# Designing a minibinder for restriction endonuclease subunit S

The target is restriction endonuclease subunit S from Pseudomonadota.

Target sequence: MEVKPGYKQTEVGVIPEEWEVSSVGREYEIKLGKMLDAEKNAGVPKPYLGNRAVQWDRIDINDLPTVPMSRSDLDRFRLQKGDLLVCEGGEVGRATIWEAPLEECYYQKALHRLRPLHGFNSQLMAAFLRRWSDCGLLANYVTQTSIAHLPREKFMEVPMPVPPPPEQRAIATALSAASGCRKLH

Starting binder: DEDEDEDEDEEAFDLVEMIIDLFMLMIELNGLKGSNNPKDQKQFKKLLKKAKKLMKKVVKMSKKSGKAKEVKPVFKIFNKRLKKAEKAEKKMNQ

The predicted pose of the binder on its target:
Amino acid sequence: MEVKPGYKQTEVGVIPEEWEVSSVGREYEIKLGKMLDAEKNAGVPKPYLGNRAVQWDRIDINDLPTVPMSRSDLDRFRLQKGDLLVCEGGEVGRATIWEAPLEECYYQKALHRLRPLHGFNSQLMAAFLRRWSDCGLLANYVTQTSIAHLPREKFMEVPMPVPPPPEQRAIATALSAASGCRKLH
Amino acid sequence: DEDEDEDEDEEAFDLVEMIIDLFMLMIELNGLKGSNNPKDQKQFKKLLKKAKKLMKKVVKMSKKSGKAKEVKPVFKIFNKRLKKAEKAEKKMNQ
């Protein structure tokens, strides 16, 4: 078996020499939101996000709809500051970070919620998703029916670079500074 | 006339995208480093030239946007990676 560049043969298999390539499922816990079911909608009305609320670099929180949330729903679907929200359908991969502009908010099944398992920087991940979407690099992971979808199981398989932690921090700092420039309107 | 979105994107969004593009080039260079395949060696040299050019643009744009201080740590990291890649290229030529 020929070892690809940047990889090495070990007694447990071929691995990246510097551990710079991983997968989305390895770096993030990915969970879909609440399936809206009119027959089972019980509990306290709570605001929630759908696809259309999640835009590149912003979340539209004006006039959010509500849905009754059971006690279990409140535990399962509550957004936390720093959560990365990614559209599952429509404009596949459209993503931004939940900055907690509301004390309490939830999300529906049309969105993947990504939380880092190993501290990967979500601002960097959002930038990767934007570039991958713009460049058509997600096409092999999309299921096409009447509209394009990125199923959770396929999303988990998407390869992603993972630089050493000091580099992640330096890149994240630079991206935060550069993001201020992106709001020149 | 707002049909100049390309130019605005180049000034405002270019720094973010340039940093990401440069990082992705560094990953590609690392994956090609040390290959004995002539096709990979040719690609490595091409990408290294592209990365050096992009690095200069990142530095220029960070100064233009007033963000040079914030970008400096990532610049140091990228420069270290470029120096390693240059060393690897030199070995290919020997």
């Amino acid at each position: 078996m020929e070892v690809k560049p940047g990889y090495k043969q070990t007694e447990v298999g071929v691995i990246p020499e510097e551990w710079e390539v991983s997968s989305v499922g390895r770096e993030y816990e990915i969970k879909l939101g609440k399936m809206l079911d009119a027959e089972k909608n019980a509990g306290v009305p709570k605001p929630y996000l759908g696809n259309r609320a999640v835009q590149w670099d912003r979340i539209d929180i004006n006039d959010l709809p509500t849905v009754p949330m059971s006690r279990s729903d409140l535990d399962r679907f509550r957004l936390q500051k720093g959560d990365l929200l990614v559209c599952e359908g429509g404009e596949v991969g459209r993503a931004t970070i939940w900055e907690a502009p509301l004390e309490e908010c939830y999300y529906q099944k049309a969105l993947h919620r990504l939380r880092p398992l190993h501290g990967f920087n979500s601002q960097l991940m959002a930038a990767f998703l934007r570039r991958w979407s713009d460049c058509g690099l997600l096409a092999n992971y999309v299921t096409q029916t009447s509209i394009a979808h990125l199923p959770r199981e396929k999303f988990m398989e998407v390869p992603m670079p993972v630089p050493p932690p000091p580099e992640q921090r330096a890149i994240a700092t630079a991206l935060s500074a550069a993001s201020g420039c992106r709001k020149l309107h | 006339d707002e049909d100049e979105d390309e130019d605005e994107d180049e000034e405002a969004f270019d720094l973010v995208e340039m940093i990401i593009d440069l990082f992705m080039l560094m990953i590609e260079l690392n994956g090609l480093k040390g290959s004995n395949n002539p096709k990979d060696q040719k690609q490595f040299k091409k990408l290294l030239k592209k990365a050096k050019k992009l690095m200069k643009k990142v530095v220029k744009m960070s100064k233009k946007s007033g963000k040079a201080k914030e970008v400096k740590p990532v610049f140091k990291i990228f420069n270290k990676r470029l120096k390693k890649a240059e060393k690897a290229e030199k070995k290919m030529n020997q």

All structures and outcomes here are computed predictions, with nothing measured in the lab.

## Trial 1: I19R

The binder's first helix receives I19R, and the modelled interface deteriorates. Binder Ile19 rests against target Ala174 and Leu175, whereas the arginine variant cannot be placed reliably on the target. Those two nonpolar side chains offer nothing to offset a buried charge, which probably explains the setback. Ile19 stays.

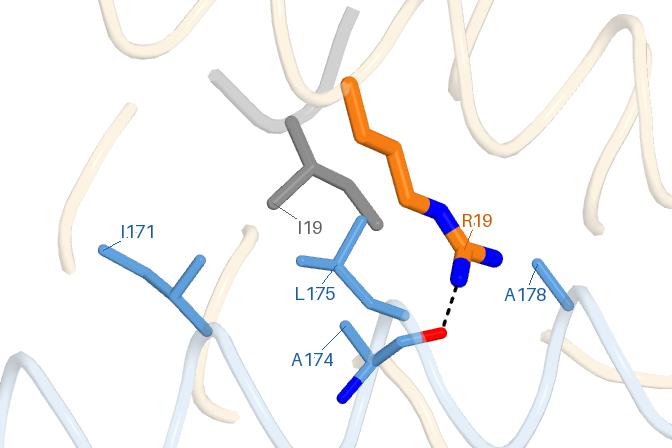
I19R, with the old side chain in gray, the new one in orange, and target Ile171, Ala174, Leu175 and Ala178 in blue. Here and below, any dashes link polar atoms that lie close in one sampled model; the text counts only contacts that most of the models share.

## Trial 2: S65I and R81Y

Pairing S65I in the second helix with R81Y in the third leaves the modelled interface about the same. Binder position 65 loses its contact with target Cys181. Arg81 gives up its salt bridge to target Glu167, but the tyrosine hydrogen-bonds to that residue and to target Trp19, which it also lies against.

The binder shifts, its Lys80 taking over the salt bridge while its Ile19 and Val74 leave target Ala174. Gains and losses seem to cancel, and neither mutation is kept.

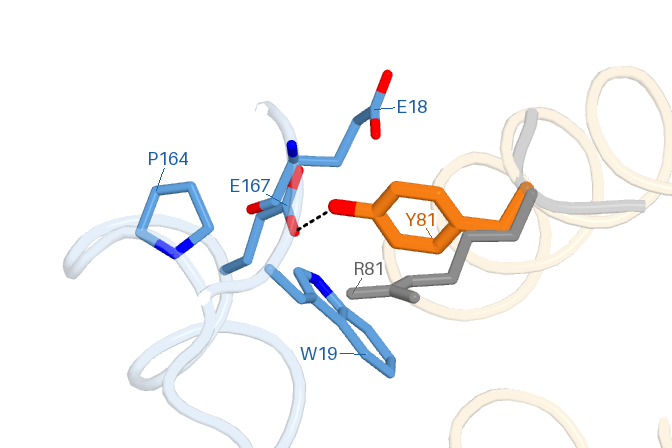
R81Y near target Glu18, Trp19, Pro164 and Glu167, with the old binder laid onto the new pose.

## Trial 3: E70H and I77D

With E70H and I77D, both in the third helix, the modelled interface deteriorates. Originally, binder Glu70 touches target Ala177 and binder Ile77 lies against target Glu167; the variant finds no convincing position. An aspartate beside Glu167 would bring two negative charges together, although the histidine could share the blame. Both are dropped.

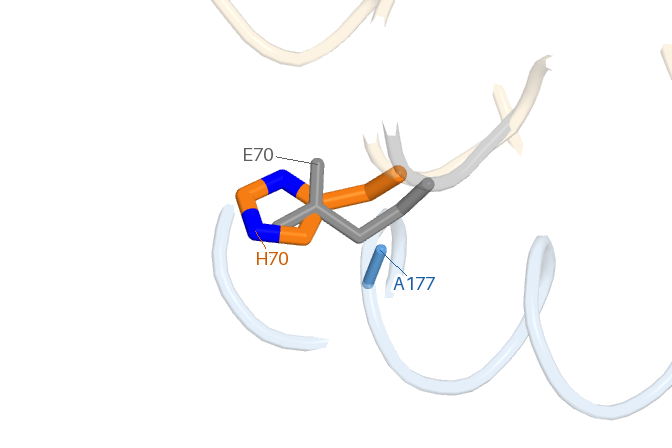
E70H beside target Ala177, with the variant laid onto the earlier design's pose.

## Trial 4: D40E

D40E, in the second helix, makes no real difference to the modelled interface. The side chain grows by one carbon and keeps its charge, and neither version has a consistent contact with the target. The starting binder remains the best design so far.

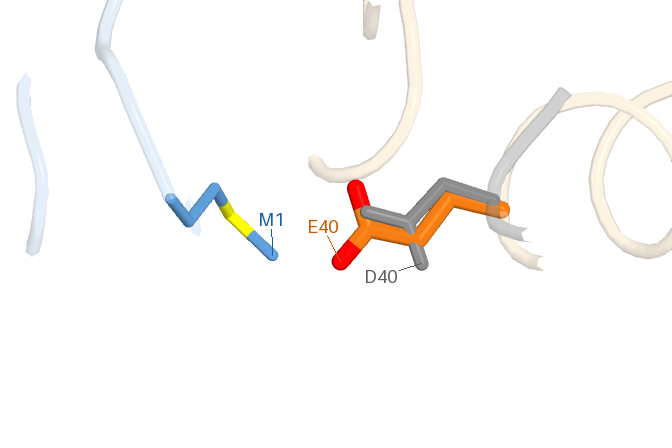
D40E and target Met1, with the old binder superimposed on the new pose.

## Trial 5: F23S

The modelled interface deteriorates when F23S is made in the first helix. Binder Phe23 sits among target Phe128, Pro161, Pro163 and Ile171, a nonpolar cluster assembled from distant parts of the chain. With serine, no dependable binding arrangement emerges, probably because a small polar side chain leaves that space unfilled. The phenylalanine is retained.

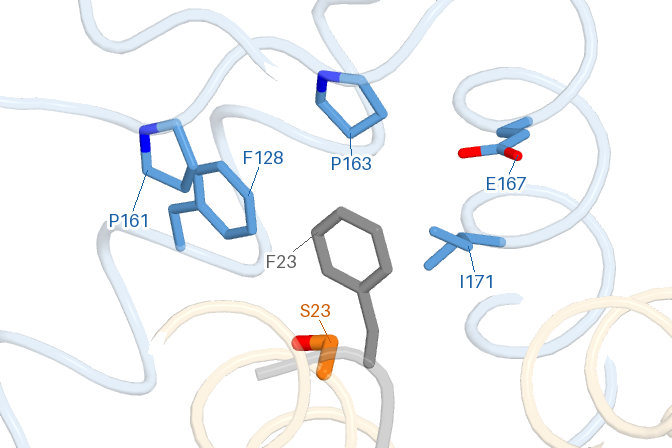
F23S among target Phe128, Pro161, Pro163, Glu167 and Ile171.

## Trial 6: I20T

After I20T, one turn earlier in the same helix, the modelled interface deteriorates. Binder Ile20 spans target Ala127 and Leu175, which lie on separate helices, but the threonine variant's placement is uncertain. Threonine is branched like isoleucine, yet shorter and equipped with a hydroxyl, so it likely covers this greasy patch poorly. It is not carried forward.

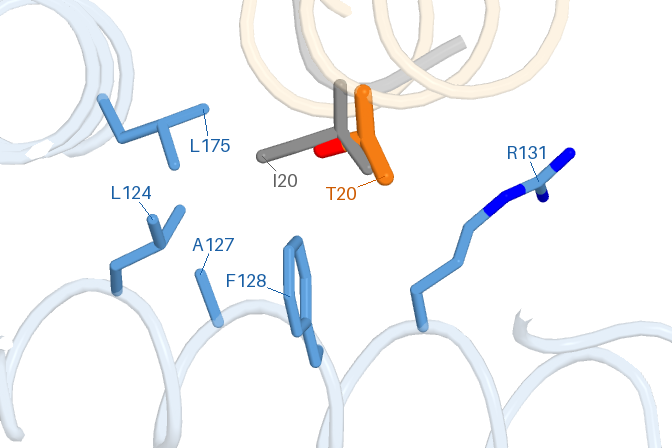
I20T with target Leu124, Ala127, Phe128, Arg131 and Leu175.

## Trial 7: V74L

V74L goes into the third helix, and the modelled interface improves greatly. Leucine meets the same target residues as valine: Ala170, Ile171 and Ala174. The binder as a whole, however, moves. Its Met24 reaches target Ala127, its Ile27 switches from target Pro161 to Phe128, and its Lys33 hydrogen-bonds to target Tyr7. The salt bridge from binder Asp21 to target Arg131 is lost.

The two small alanines plausibly leave room for a longer side chain, whose extra carbon reseats the binder. This variant becomes the best design so far.

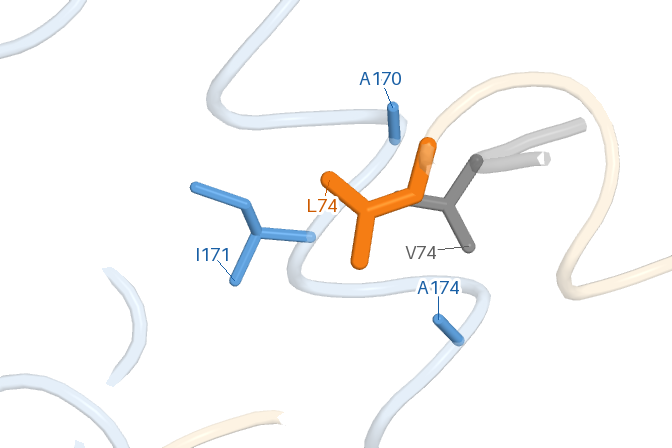
V74L against target Ala170, Ile171 and Ala174.

## Trial 8: M24F

Adding M24F in the first helix improves the modelled interface. Like the methionine, binder Phe24 lies against target Ala127, Phe128 and Arg131, while binder Ile27 loses touch with Phe128. A rigid, flat ring may fit beside the target's aromatic ring and long arginine side chain better than a flexible methionine does. M24F joins V74L in the best design so far.

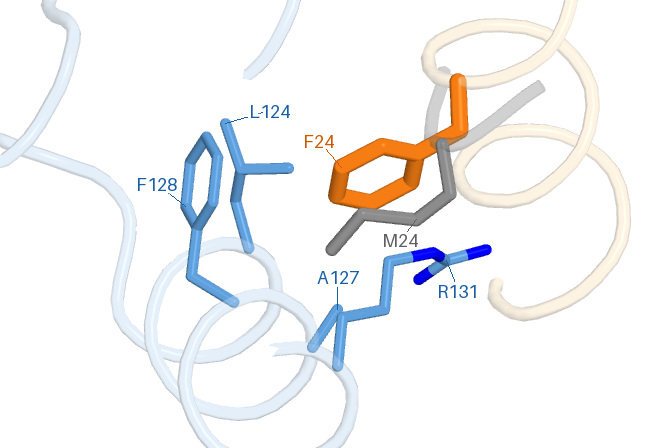
M24F beside target Leu124, Ala127, Phe128 and Arg131.

## Trial 9: E28D and K33V

E28D in the first helix and K33V in the following loop together improve the modelled interface. Binder Glu28 has no lasting partner, but the shorter Asp28 forms a salt bridge with target Arg131. Binder Lys33 by now only grazes target Lys4, whereas Val33 nestles against both Lys4 and Tyr7. Farther along, binder Arg81 gains a salt bridge to target Glu18, and binder Lys84 hydrogen-bonds to the backbone of target Gly6.

The new charge pairs, the added packing and the removal of one lysine from beside another could all help, so neither mutation can claim the credit alone. Both are carried forward.

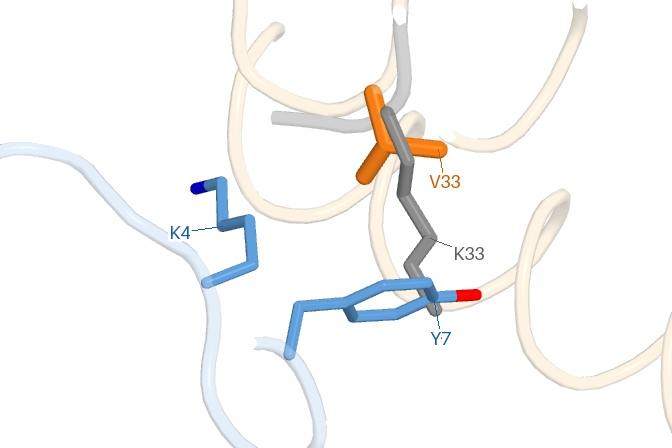
K33V with target Lys4 and Tyr7, the old binder laid onto the new pose.

## Trial 10: K91E

The modelled interface holds steady with K91E, near the end of the third helix. Binder Lys91 has no regular target contact, and the glutamate merely brushes target Lys4. The charges are complementary, but the encounter is apparently too marginal to matter. Lys91 stays.

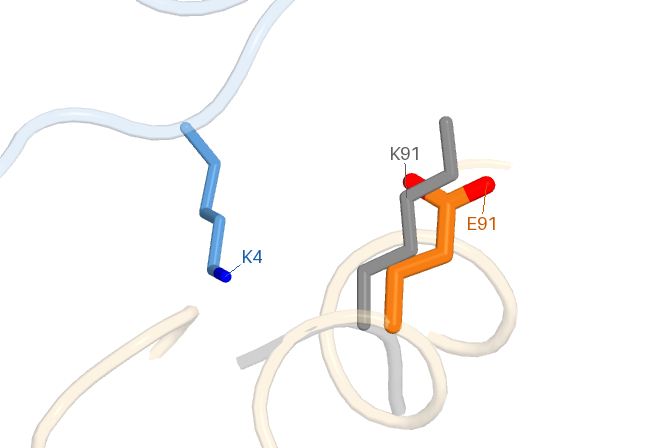
K91E near target Lys4.

## Trial 11: K67R and K84M

Two third-helix mutations, K67R and K84M, leave the modelled interface essentially level. Binder Arg67 adds a hydrogen bond to the backbone of target Ala177 but loses the lysine's contact with target Cys181. Binder Met84 still leans on target Tyr7, though it cannot reproduce the lysine's hydrogen bond to target Gly6 or salt bridge to Glu18. The changes may offset each other, and neither is adopted.

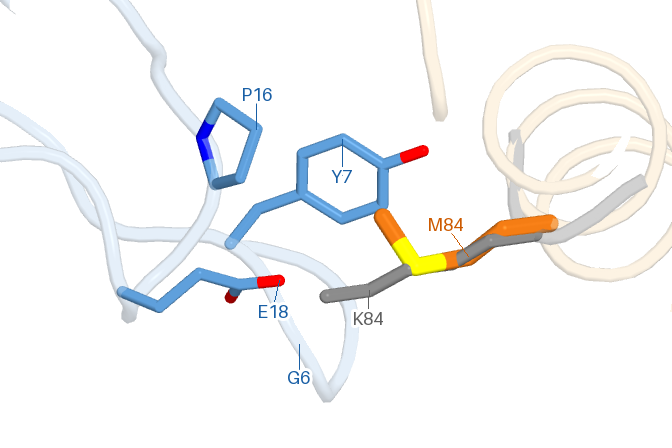
K84M with target Gly6, Tyr7, Pro16 and Glu18.

## Trial 12: E8M and A85W

When E8M in the opening loop is combined with A85W in the third helix, the modelled interface deteriorates sharply. Binder position 8 has no stable target contact in either form. Binder Ala85 makes a backbone hydrogen bond to target Tyr7, a residue the tryptophan hardly touches.

Elsewhere, binder Phe23 leaves target Leu124, binder Phe24 leaves target Ala127, and the Asp28 salt bridge breaks. Binder Glu17 pairs with target Arg130 but also approaches the like-charged Asp134. The bulky tryptophan is the likelier culprit, though it is not tested alone. Both mutations are discarded.

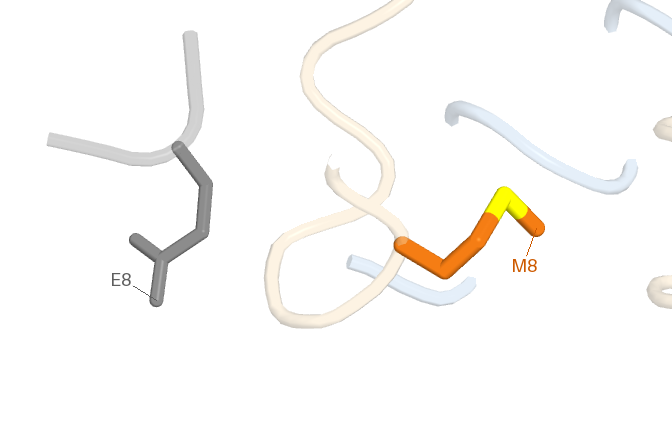
E8M, with the old binder laid onto the new pose and no target residue close enough to draw.

## Trial 13: F23Y

F23Y has little net effect on the modelled interface. In the binder's first helix, the tyrosine keeps phenylalanine's contacts with target Trp19, Leu124 and Phe128 but loses Pro163 and Ile171, while binder Val71 picks up target Ala174. Unlike serine, tyrosine preserves the ring, suggesting that the earlier problem was lost bulk more than an added hydroxyl. Phe23 remains.

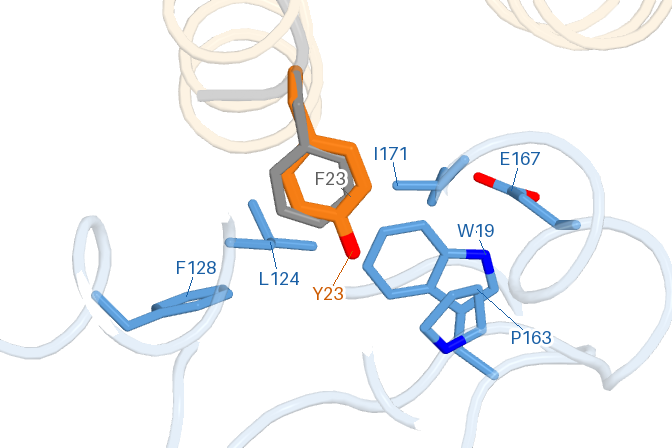
F23Y among target Trp19, Leu124, Phe128, Pro163, Glu167 and Ile171.

## Trial 14: D14N

With D14N, in the loop just before the first helix, the modelled interface is about as good as before. Binder Asp14 forms a salt bridge with target Arg182, which neutral asparagine only skims, and binder Val33 also loses target Tyr7. The contacts do not explain why these losses cost so little. The design keeps Asp14.

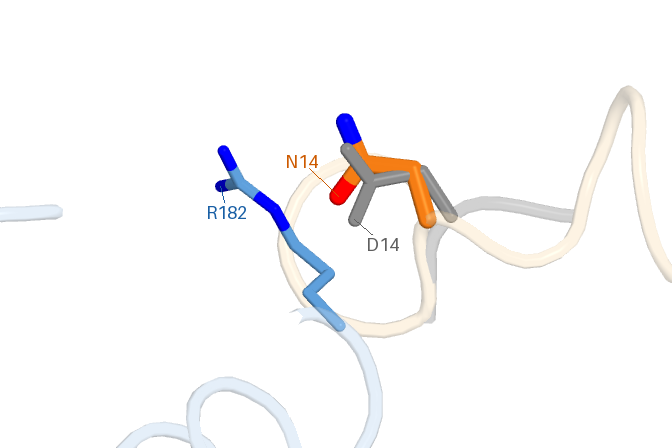
D14N beside target Arg182.

## Trial 15: S65M and L74V

S65M in the second helix accompanies the reversal L74V in the third, and the modelled interface deteriorates. Binder position 65 trades a faint contact with target Cys181 for one with Ala178. Binder Val74 still meets target Ala170, Ile171 and Ala174, but the pose moves: binder Phe23 loses target Leu124 and gains Pro161, binder Phe24 loses target Ala127, and target Arg131 pairs with binder Asp21 in place of Asp28.

This resembles the starting arrangement and fits trial 7's suggestion that leucine sets how the binder sits, although S65M may contribute. Neither mutation is kept.

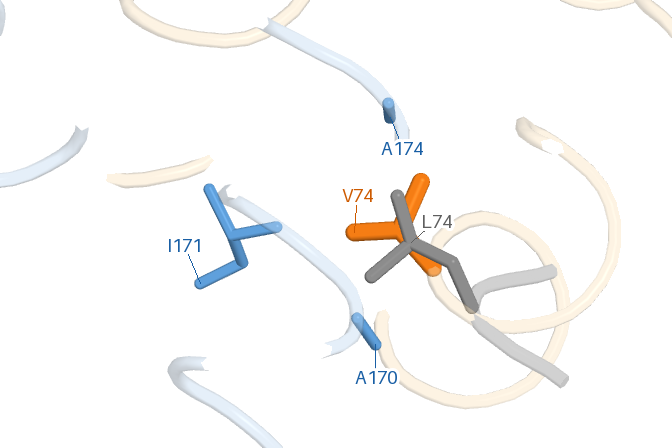
L74V against target Ala170, Ile171 and Ala174.

## Trial 16: F13L and V16L

Little changes in the modelled interface with F13L in the opening loop and V16L in the first helix. Binder position 13 loses a glancing contact with target Arg182. Binder Val16 touches target Ala178 and Ser179, while Leu16 reaches Gln123, Leu175, Ala178 and Arg182. A wider reach does not seem to mean a better fit here, and the pair is set aside.

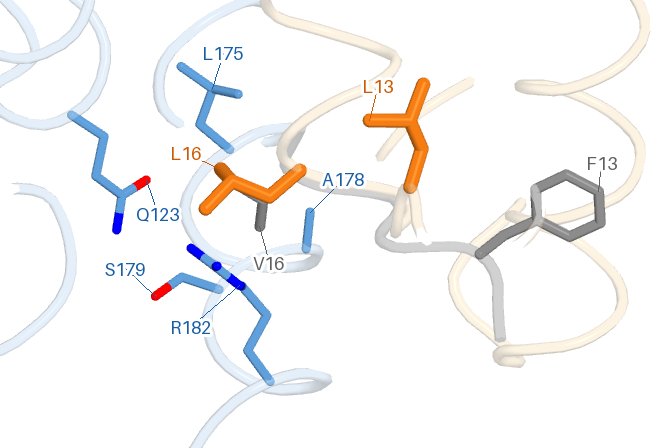
V16L and F13L with target Gln123, Leu175, Ala178, Ser179 and Arg182.

## Trial 17: E8D and R81Q

E8D in the opening loop and R81Q in the third helix cause the modelled interface to deteriorate. Binder position 8 again has no steady partner. Binder Arg81 lies against target Pro16 and forms salt bridges with Glu18 and Glu167, whereas glutamine only brushes target Trp19 and Glu167. Despite some new contacts elsewhere, binder Phe23, Phe24 and Asp28 lose the same partners as in trial 12.

Removing a positive charge between two glutamates is the probable cause. Tyrosine is tolerated here in trial 2, but it makes hydrogen bonds of its own, and that design has no Glu18 bridge to lose. The best design so far stands.

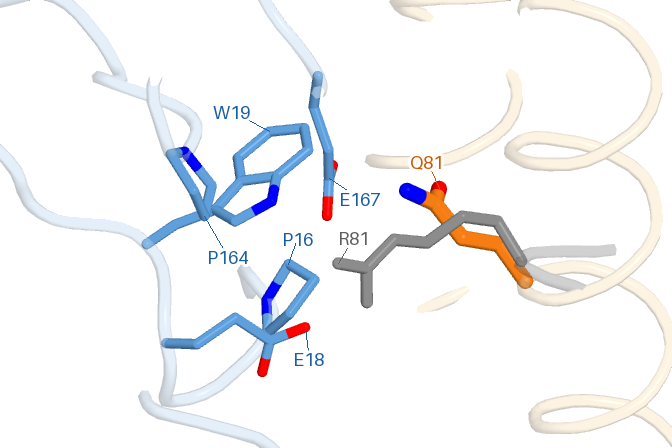
R81Q near target Pro16, Glu18, Trp19, Pro164 and Glu167.

## Trial 18: F23W

F23W leaves the modelled interface roughly unchanged. Tryptophan preserves this first-helix position's contacts with target Trp19, Leu124, Phe128, Pro163 and Ile171 and adds a hydrogen bond to Glu167. Binder Val71 also reaches target Ala174. The site appears to accept a larger ring without rewarding it, so Phe23 stays.

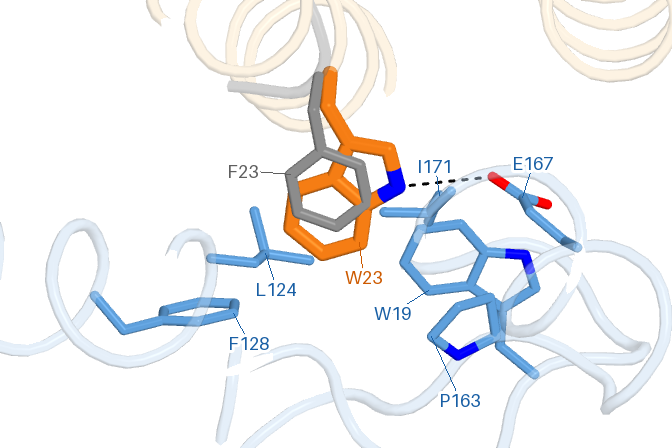
F23W among target Trp19, Leu124, Phe128, Pro163, Glu167 and Ile171.

## The final design

The best design overall comes from trial 9 and carries M24F, E28D, K33V and V74L. Its modelled interface is greatly improved over the start and is predicted with confidence.

Final sequence: DEDEDEDEDEEAFDLVEMIIDLFFLMIDLNGLVGSNNPKDQKQFKKLLKKAKKLMKKVVKMSKKSGKAKEVKPLFKIFNKRLKKAEKAEKKMNQ

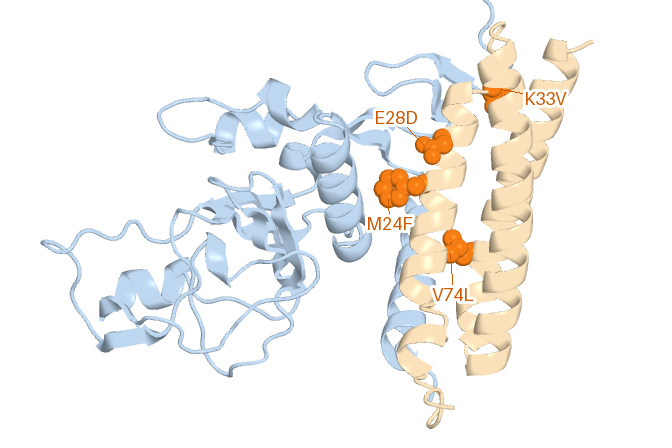
The final complex, with the target in pale blue, the binder in pale orange, and the side chains changed by M24F, E28D, K33V and V74L as orange spheres.

## What this target wants from a binder

The predictions favor a nonpolar core against the target's helices. On the binder's first helix, that means isoleucines at 19 and 20 and an aromatic ring at 23, where phenylalanine, tyrosine and tryptophan fare alike. Phenylalanine outperforms methionine at 24. On the third helix, leucine is strongly preferred to valine at 74, facing target Ala170, Ile171 and Ala174.

Around that core, the predictions favor binder Arg81 between target Glu18 and Glu167, binder Asp28 opposite target Arg131, and binder Val33 and a small Ala85 near target Tyr7. These preferences come from paired mutations and are less certain.

The changes to avoid are charged or small polar residues in the core, as in I19R, I20T and F23S, and probably an acid at binder position 77, glutamine at 81 or a bulky ring at 85. Peripheral changes at binder positions 14, 40 and 91 make little predicted difference.